Substitutions in a minibinder against a Fiersviridae coat protein

Target, the Fiersviridae coat protein: MATVTSLVVNDGQATPVAHTFLPAKTTADYALFEDRVSGIYMGFNKWSVLVKRPDQRDADRNARGRNILITQTLEFPQLEIISGTTASGYVAAPSVAFRPQVEVRWKLPEQCTQQNRADLHALLTGHLTHASNKAVIVSLDMFY

Starting binder: SDNYTMDELLQMMDAMMEMRAKVLANGNDPALVKQFNAMPKQFMAMYEDVLRKEGYEAIARAFDAADERRHQ

The predicted pose of the binder on its target:
């Protein structure tokens, strides 16, 4: 019996708010998680992980191109703000105004040790949280 | 208890949505955010129990129906 695990992460609000990403679909190489708090499918925040392993037919590329490929995707849809009713009294259905997203792609050679992957993850995490790198994303303030 | 029904899970989801809406309506007041942030632990336990027993398709159908009903 396999235990399915939900993921809880905080947003970047001044007082961080928890978002619970519920497992919605899992297979051997794909997992989809949904934060459903909006109650509208188009507005669910989504976290997905796709793993692609080299198959037998790639064997002769071992030294130069045999990678485990992992793609992680975060979608953060922003719903259209509905402020009151129309002149006819009709309340318009919510829609997606825009959908910021980020995709992280890992190319992990088969030769990597577990420590190699741990170091790469820690360096990426460190760069993403470094104030200068954060300013590029949040404030659109490029390195000078 | 680890014996939750689908109806209890749906009620907990409604409670979380209502509390989240209250947080937003009050400008993310820190005390209300703290209340909301305390809810995920119980919700996760309920979700995972129902998921183990019913499967993700049954939950998806129930949650989709509840979401649609809220917007009628």
């Amino acid at each position: 019996m396999a235990t399915v695990t939900s993921l809880v992460v905080n947003d970047g609000q001044a007082t961080p708010v928890a978002h619970t990403f519920l497992p919605a679909k899992t297979t051997a190489d794909y997992a989809l998680f949904e934060d459903r708090v909006s109650g509208i499918y188009m507005g669910f925040n989504k976290w997905s992980v796709l793993v692609k392993r080299p198959d037998q037919r790639d064997a002769d590329r071992n030294a130069r191109g045999r990678n485990i490929l992992i793609t992680q995707t975060l979608e953060f849809p922003q719903l259209e703000i509905i402020s009151g009713t129309t002149a006819s009294g009709y309340v318009a259905a919510p829609s997606v105004a825009f959908r910021p997203q980020v995709e992280v792609r890992w190319k992990l050679p088969e030769q990597c040790t577990q420590q190699n992957r741990a170091d790469l993850h820690a360096l990426l995490t460190g760069h993403l949280t470094h104030a200068s790198n954060k300013a590029v994303i949040v404030s659109l303030d490029m390195f000078y | 208890s680890d014996n939750y029904t689908m109806d209890e899970l749906l009620q907990m989801m409604d409670a979380m949505m209502e509390m989240r809406a209250k947080v937003l309506a009050n400008g993310n007041d820190p005390a209300l955010v703290k209340q909301f942030n305390a809810m995920p632990k119980q919700f996760m336990a309920m979700y995972e129990d129902v998921l183990r027993k019913e499967g993700y398709e049954a939950i998806a159908r129930a949650f989709d129906a509840a979401d649609e009903r809220r917007h009628q």

All structures and outcomes here are computational predictions, and none has been tested experimentally.

1. The first step applies N37E/D67Q to the starting binder, the current lead. Binder N37 hydrogen-bonds to the backbone of target P16 and A18, while D67 forms a salt bridge with target R36 and contacts G39. The change is predicted to impair binding severely. The variant cannot be placed reliably; disruption of either polar interaction could be responsible.

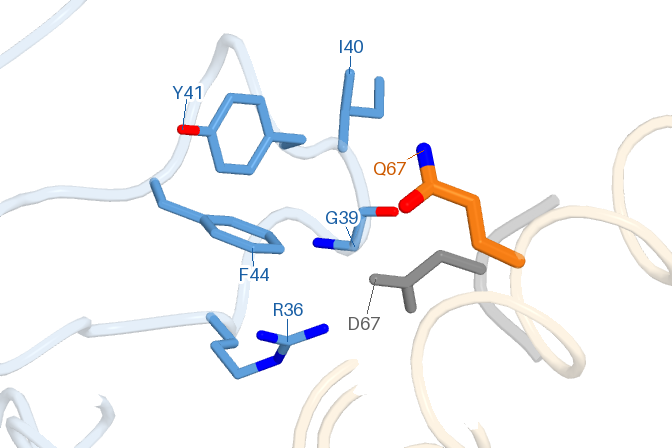
D67Q, overlaid on the earlier design's pose near target R36 and G39, with the old side chain gray, the new one orange and target residues blue. These views use one predicted model apiece and draw its polar contacts as dashes; the text counts only contacts that most of the models share.

2. The binder is changed by Y47D/L51A. In its second helix, Y47 rests on target L22 and P23, and L51 grazes V4. A large impairment is predicted. No dependable binding mode emerges, plausibly because aspartate puts a charge against a nonpolar patch, although L51A may contribute.

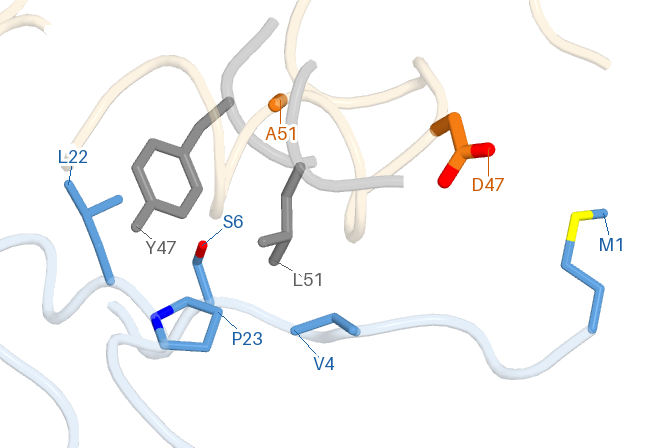
Y47D/L51A, overlaid on the earlier design's pose near target V4, L22 and P23.

3. N37Q alone lengthens the amide side chain that bonds to the backbone of target P16 and A18. It may render the binder far less potent than the current lead. The modelled placement becomes uncertain. Since only a methylene is added, these hydrogen bonds probably depend on precise reach.

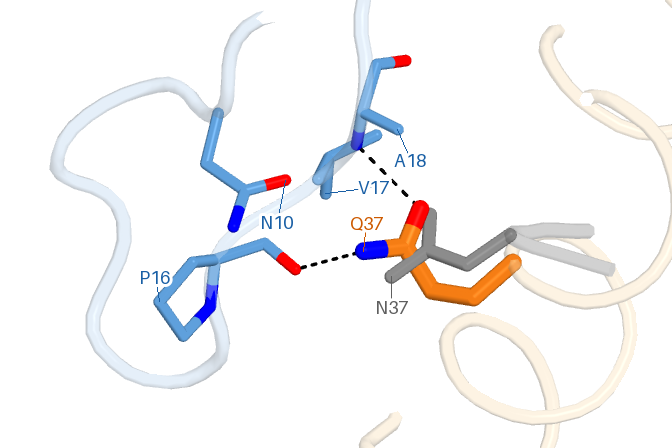
N37Q beside target P16, V17 and A18.

4. The R20Y/N37S variant replaces R20, which lies against target V17 and V37 from the first helix, and the backbone-bonding N37. It is predicted to be the weaker binder. Y20 keeps those contacts and adds target H19, while S37 bonds only to A18. Losing the P16 bond may explain the decline, but neither substitution is isolated.

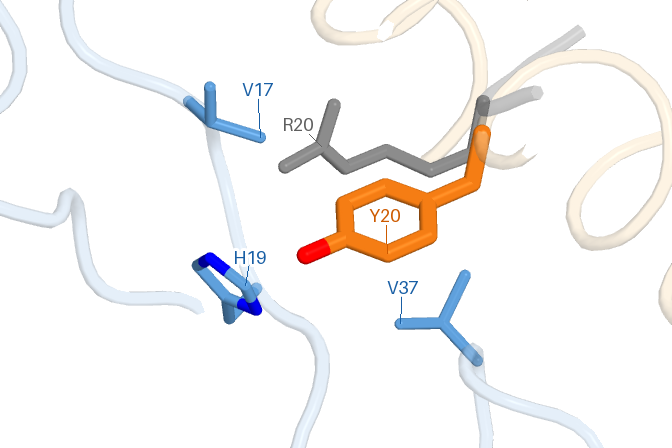
R20Y beside target V17, H19 and V37.

5. A45K/K53R alters two second-helix residues without steady target contacts. Introducing it leaves predicted affinity about the same, and the current lead is kept. The new side chains also stay clear of the target, which probably explains the indifference, although binder M44 loses contact with target S6.

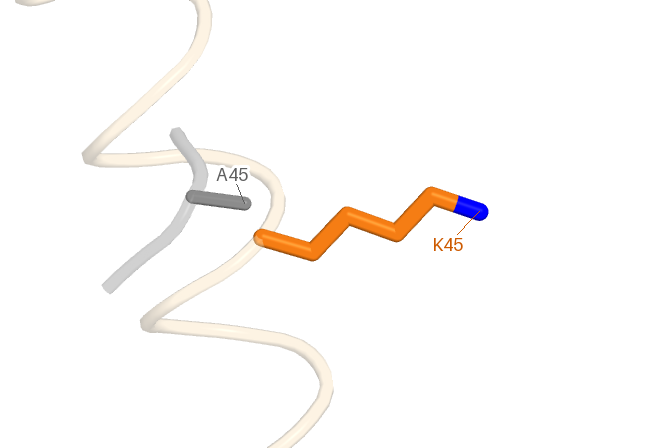
A45K, with no target residue near enough to draw.

6. F36L/E48K replaces binder F36, which sits against target V17, and E48, which brushes T5. Swapped into the current lead, it sharply impairs predicted binding. The complex is not modelled with confidence. Leucine may cover the valine less well than a ring does, or the charge reversal may be at fault.

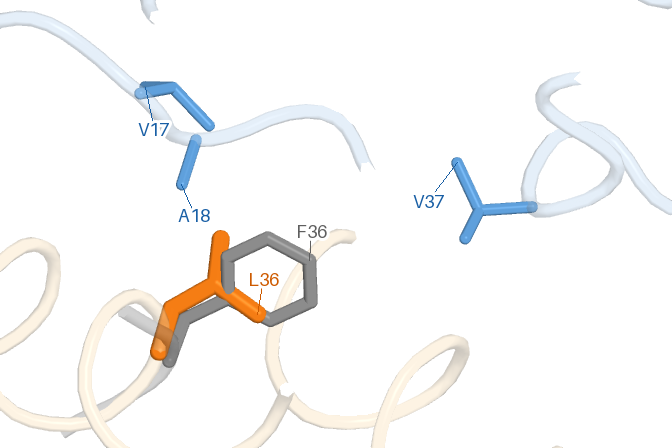
F36L beside target V17, A18 and V37.

7. The binder is changed by D67R, at the third-helix aspartate paired with target R36. The predicted result is weaker binding. R67 brings a positive charge close to R36, so repulsion likely replaces attraction.

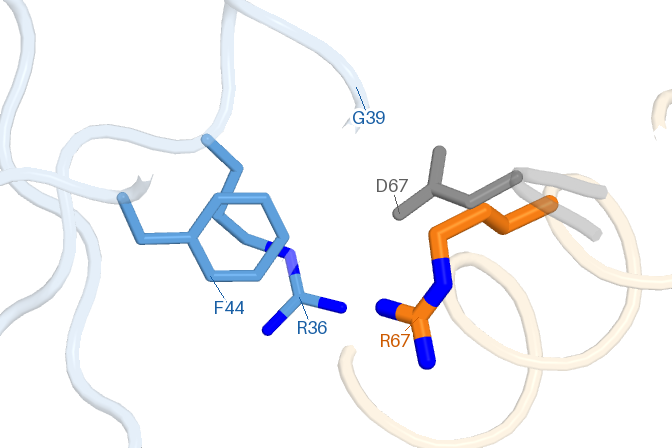
D67R beside target R36, G39 and F44.

8. P40V/F43Q alters the second helix, where P40 lightly touches target V8, A18 and T20, and F43 lies on T20 and L22. It may render the binder more potent, and the variant becomes the current lead. V40 settles against target V8 and A18, while Q43 only skims T20. Binder L51 gains target T5, and M44 loses S6. Valine may fill this nonpolar spot better, and removing proline may steady the helix, but the credit cannot be divided between the substitutions.

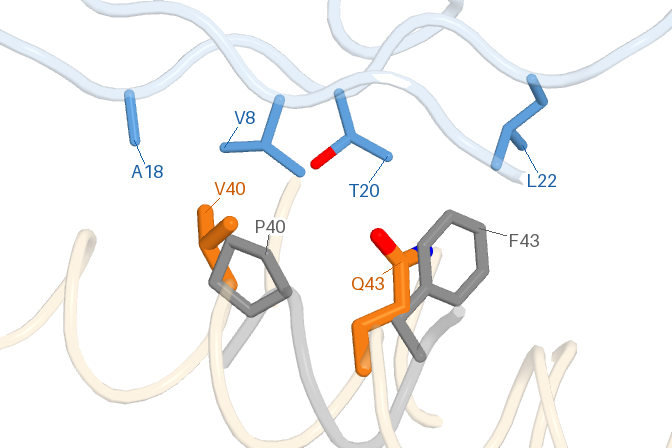
P40V/F43Q beside target V8, A18, T20 and L22.

9. The P30R/V40H variant replaces binder P30, in marginal contact with target T15, and the new V40, seated on V8 and A18. It is predicted to be much the weaker binder. No reliable pose results. Histidine may be too large and polar for the site, though P30R could also matter.

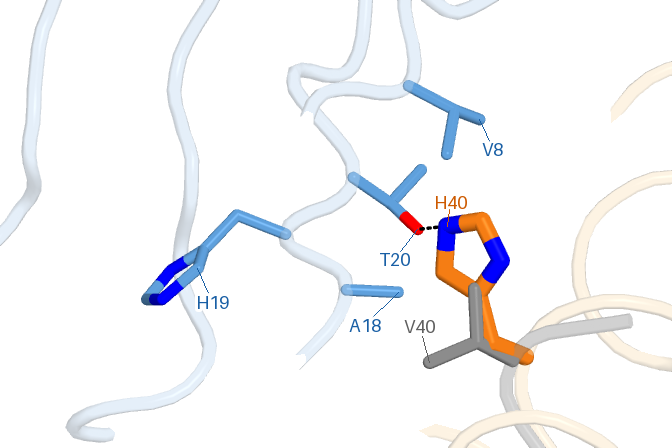
V40H beside target V8, A18 and T20.

10. N37S/E48L shortens the side chain bonded to target P16 and A18 and removes the glutamate near T5. Introducing it greatly lowers predicted affinity. The binder's position is uncertain. Serine also accompanies a decline in step 4, but the larger loss here may involve E48L or the changed background.

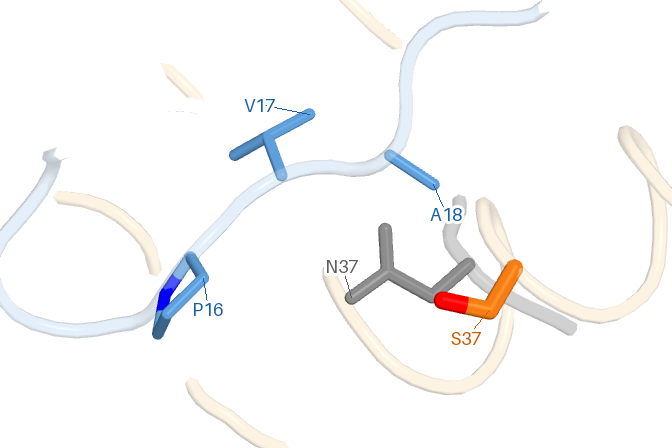
N37S beside target P16, V17 and A18.

11. M13D/A60M replaces binder M13, which leans on target R36 and V37, and A60, which lies just within reach of P23, A24 and R36. The change is predicted to weaken binding greatly. No trustworthy complex is obtained. Aspartate could in principle pair with R36 but gives up nonpolar surface, and methionine may crowd position 60.

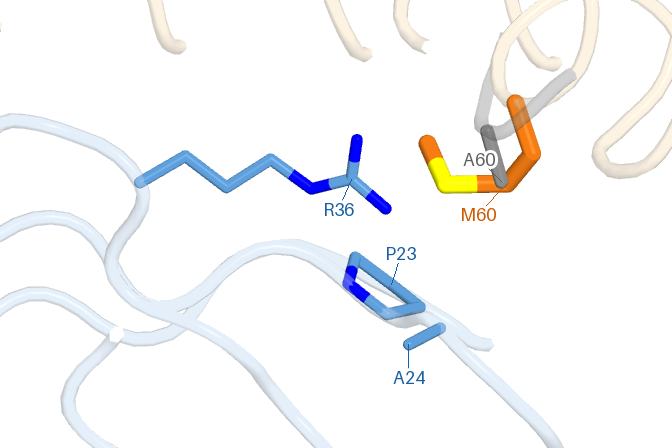
A60M beside target P23, A24 and R36.

12. The binder is changed by N37Q/Y56E. N37 bonds to the backbone of target P16 and A18; third-helix Y56 covers target V4 and P23 through T26, and hydrogen-bonds to the T26 backbone. A large loss of binding is predicted, with no well-defined pose. N37Q is damaging by itself in step 3, so the cost of removing the tyrosine is unknown.

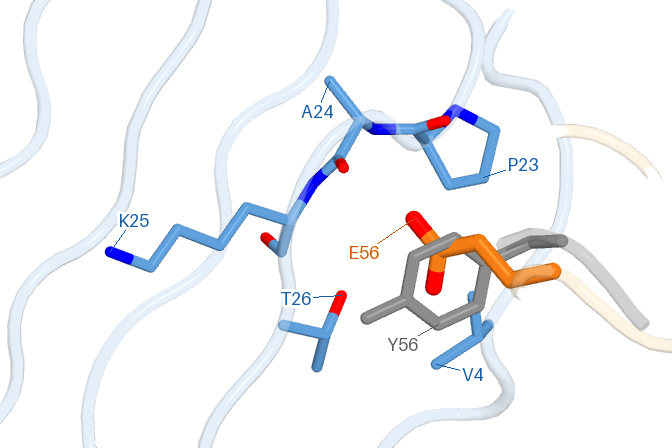
Y56E, overlaid on the earlier design's pose near target V4, P23, A24 and T26.

13. P30K/F36M replaces binder P30, at the edge of target T15, and F36, now resting on V17 and V37. It may render the binder far less potent. K30 remains marginal, and M36 only grazes the valines. Together with step 6, this suggests that the aromatic ring matters, although position 36 is never changed alone.

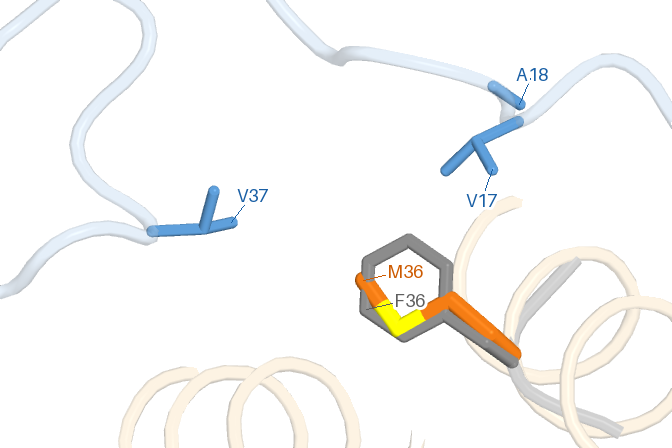
F36M beside target V17 and V37.

14. The M16F/F63W variant enlarges binder M16, in faint contact with target V37, and F63, which lies on L22 and R36. It is predicted to bind more weakly than the current lead. F16 meets V37, and W63 keeps R36 but trades L22 for G39 and F44. Binder Y47 and E48 gain hydrogen bonds to the target backbone and M44 regains S6, while M13, V40 and Y47 lose packing. The added bulk may shift the fit, but the contacts do not clearly explain the decline.

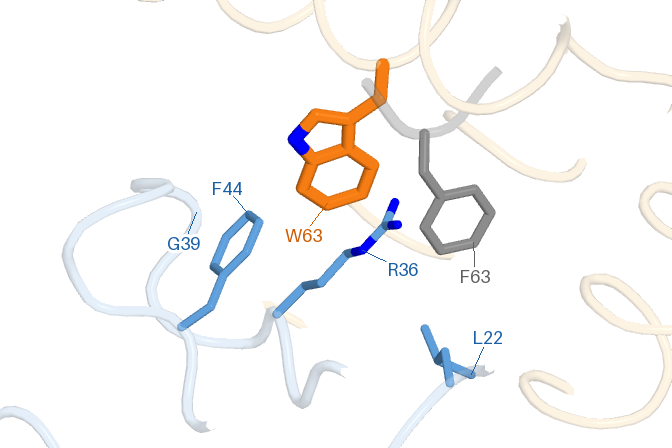
F63W beside target L22, R36, G39 and F44.

15. M13Y/Y47W replaces binder M13, against target R36 and V37, and Y47, against T5, S6, L22 and P23. Introducing it lowers predicted affinity steeply. W47 retains the same partners, but Y13 merely brushes R36, and binder M17, F36 and L51 lose target G39, V37 and T5, respectively. One or both larger rings may hold the surfaces apart.

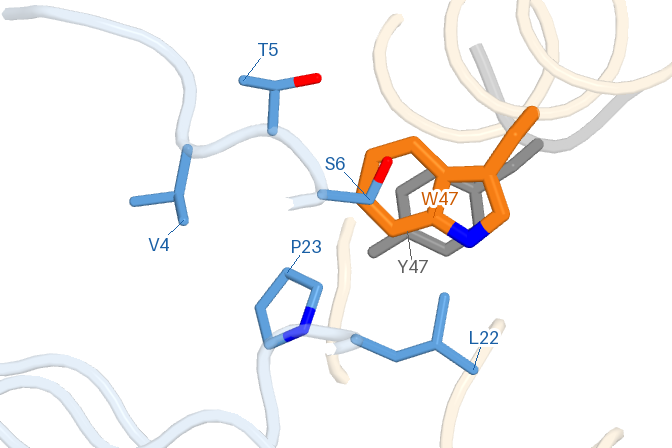
Y47W beside target T5, S6, L22 and P23.

16. M17I/N28Y replaces binder M17, which contacts target V37 and G39, and loop residue N28, which hydrogen-bonds to Q13. The change boosts predicted binding and is carried forward as the current lead. I17 keeps the same partners, Y28 lies across target Q13 and V17, and binder D67 gains F44. Aromatic cover of V17 may outweigh the lost hydrogen bond, though isoleucine could also help.

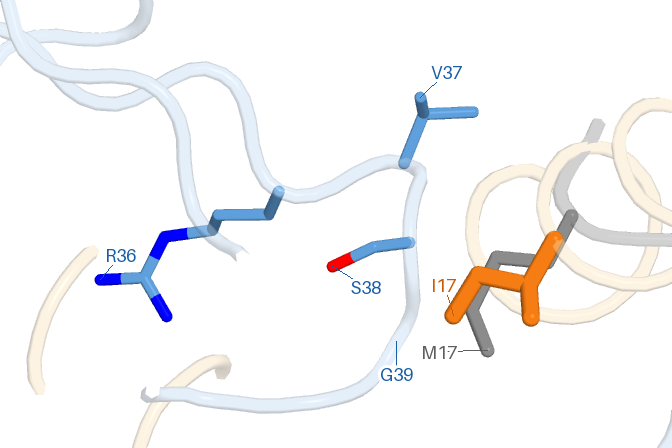
M17I beside target V37 and G39.

17. The binder is changed by D14E, at a first-helix position with no steady target contact. Enhanced binding is predicted, and the substitution is kept. E14 makes no steady contact either, but binder Y47 gains packing against target T5, and R70 contacts G39 and hydrogen-bonds to its backbone. The effect is presumably indirect, perhaps reflecting glutamate's greater helix propensity.

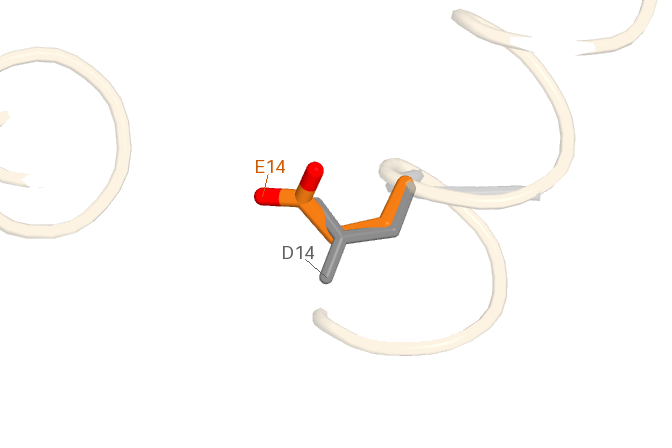
D14E, with no target residue near enough to draw.

The best design carries D14E/M17I/N28Y/P40V/F43Q. It has a confidently modelled interface and is predicted to bind far better than the starting binder.

Final binder: SDNYTMDELLQMMEAMIEMRAKVLANGYDPALVKQFNAMVKQQMAMYEDVLRKEGYEAIARAFDAADERRHQ

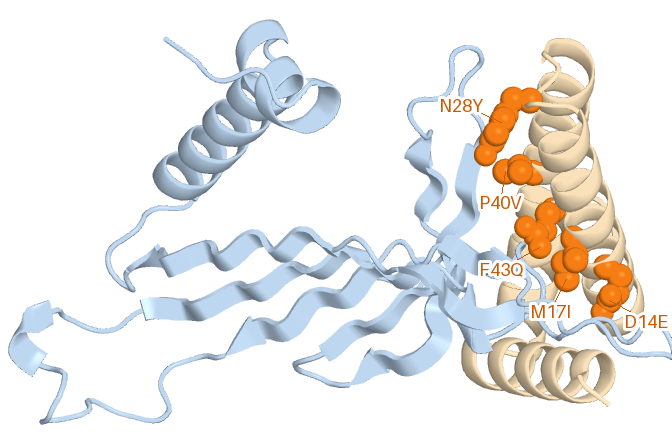
The final complex, with the target pale blue, the binder pale orange and side chains that differ from the start as orange spheres.

The predictions favor a largely nonpolar interface with well-placed polar anchors. The clearest preferences, from single substitutions, are asparagine at binder position 37, to reach the backbone of target P16 and A18, and glutamate over aspartate at 14. Acidic D64 and D67 suit the surroundings of target R36, although only D64 keeps its salt bridge in the final model, despite lying near target E34.

Paired substitutions, less conclusively, favor aromatic Y28 and F36 over target V17, compact V40 against A18, aliphatic M13 and I17 against V37, and Y47 and F63 around L22. Binder Y56 covers target V4, P23 and T26, and E48 and R70 hydrogen-bond to T5 and G39. The predictions disfavor lengthening or shortening N37 and placing a positive charge at 67. More tentatively, they disfavor removing the ring at 36, putting charged or bulky polar groups at 13, 40 or 47, and enlarging the aromatics at 47 and 63 to tryptophan.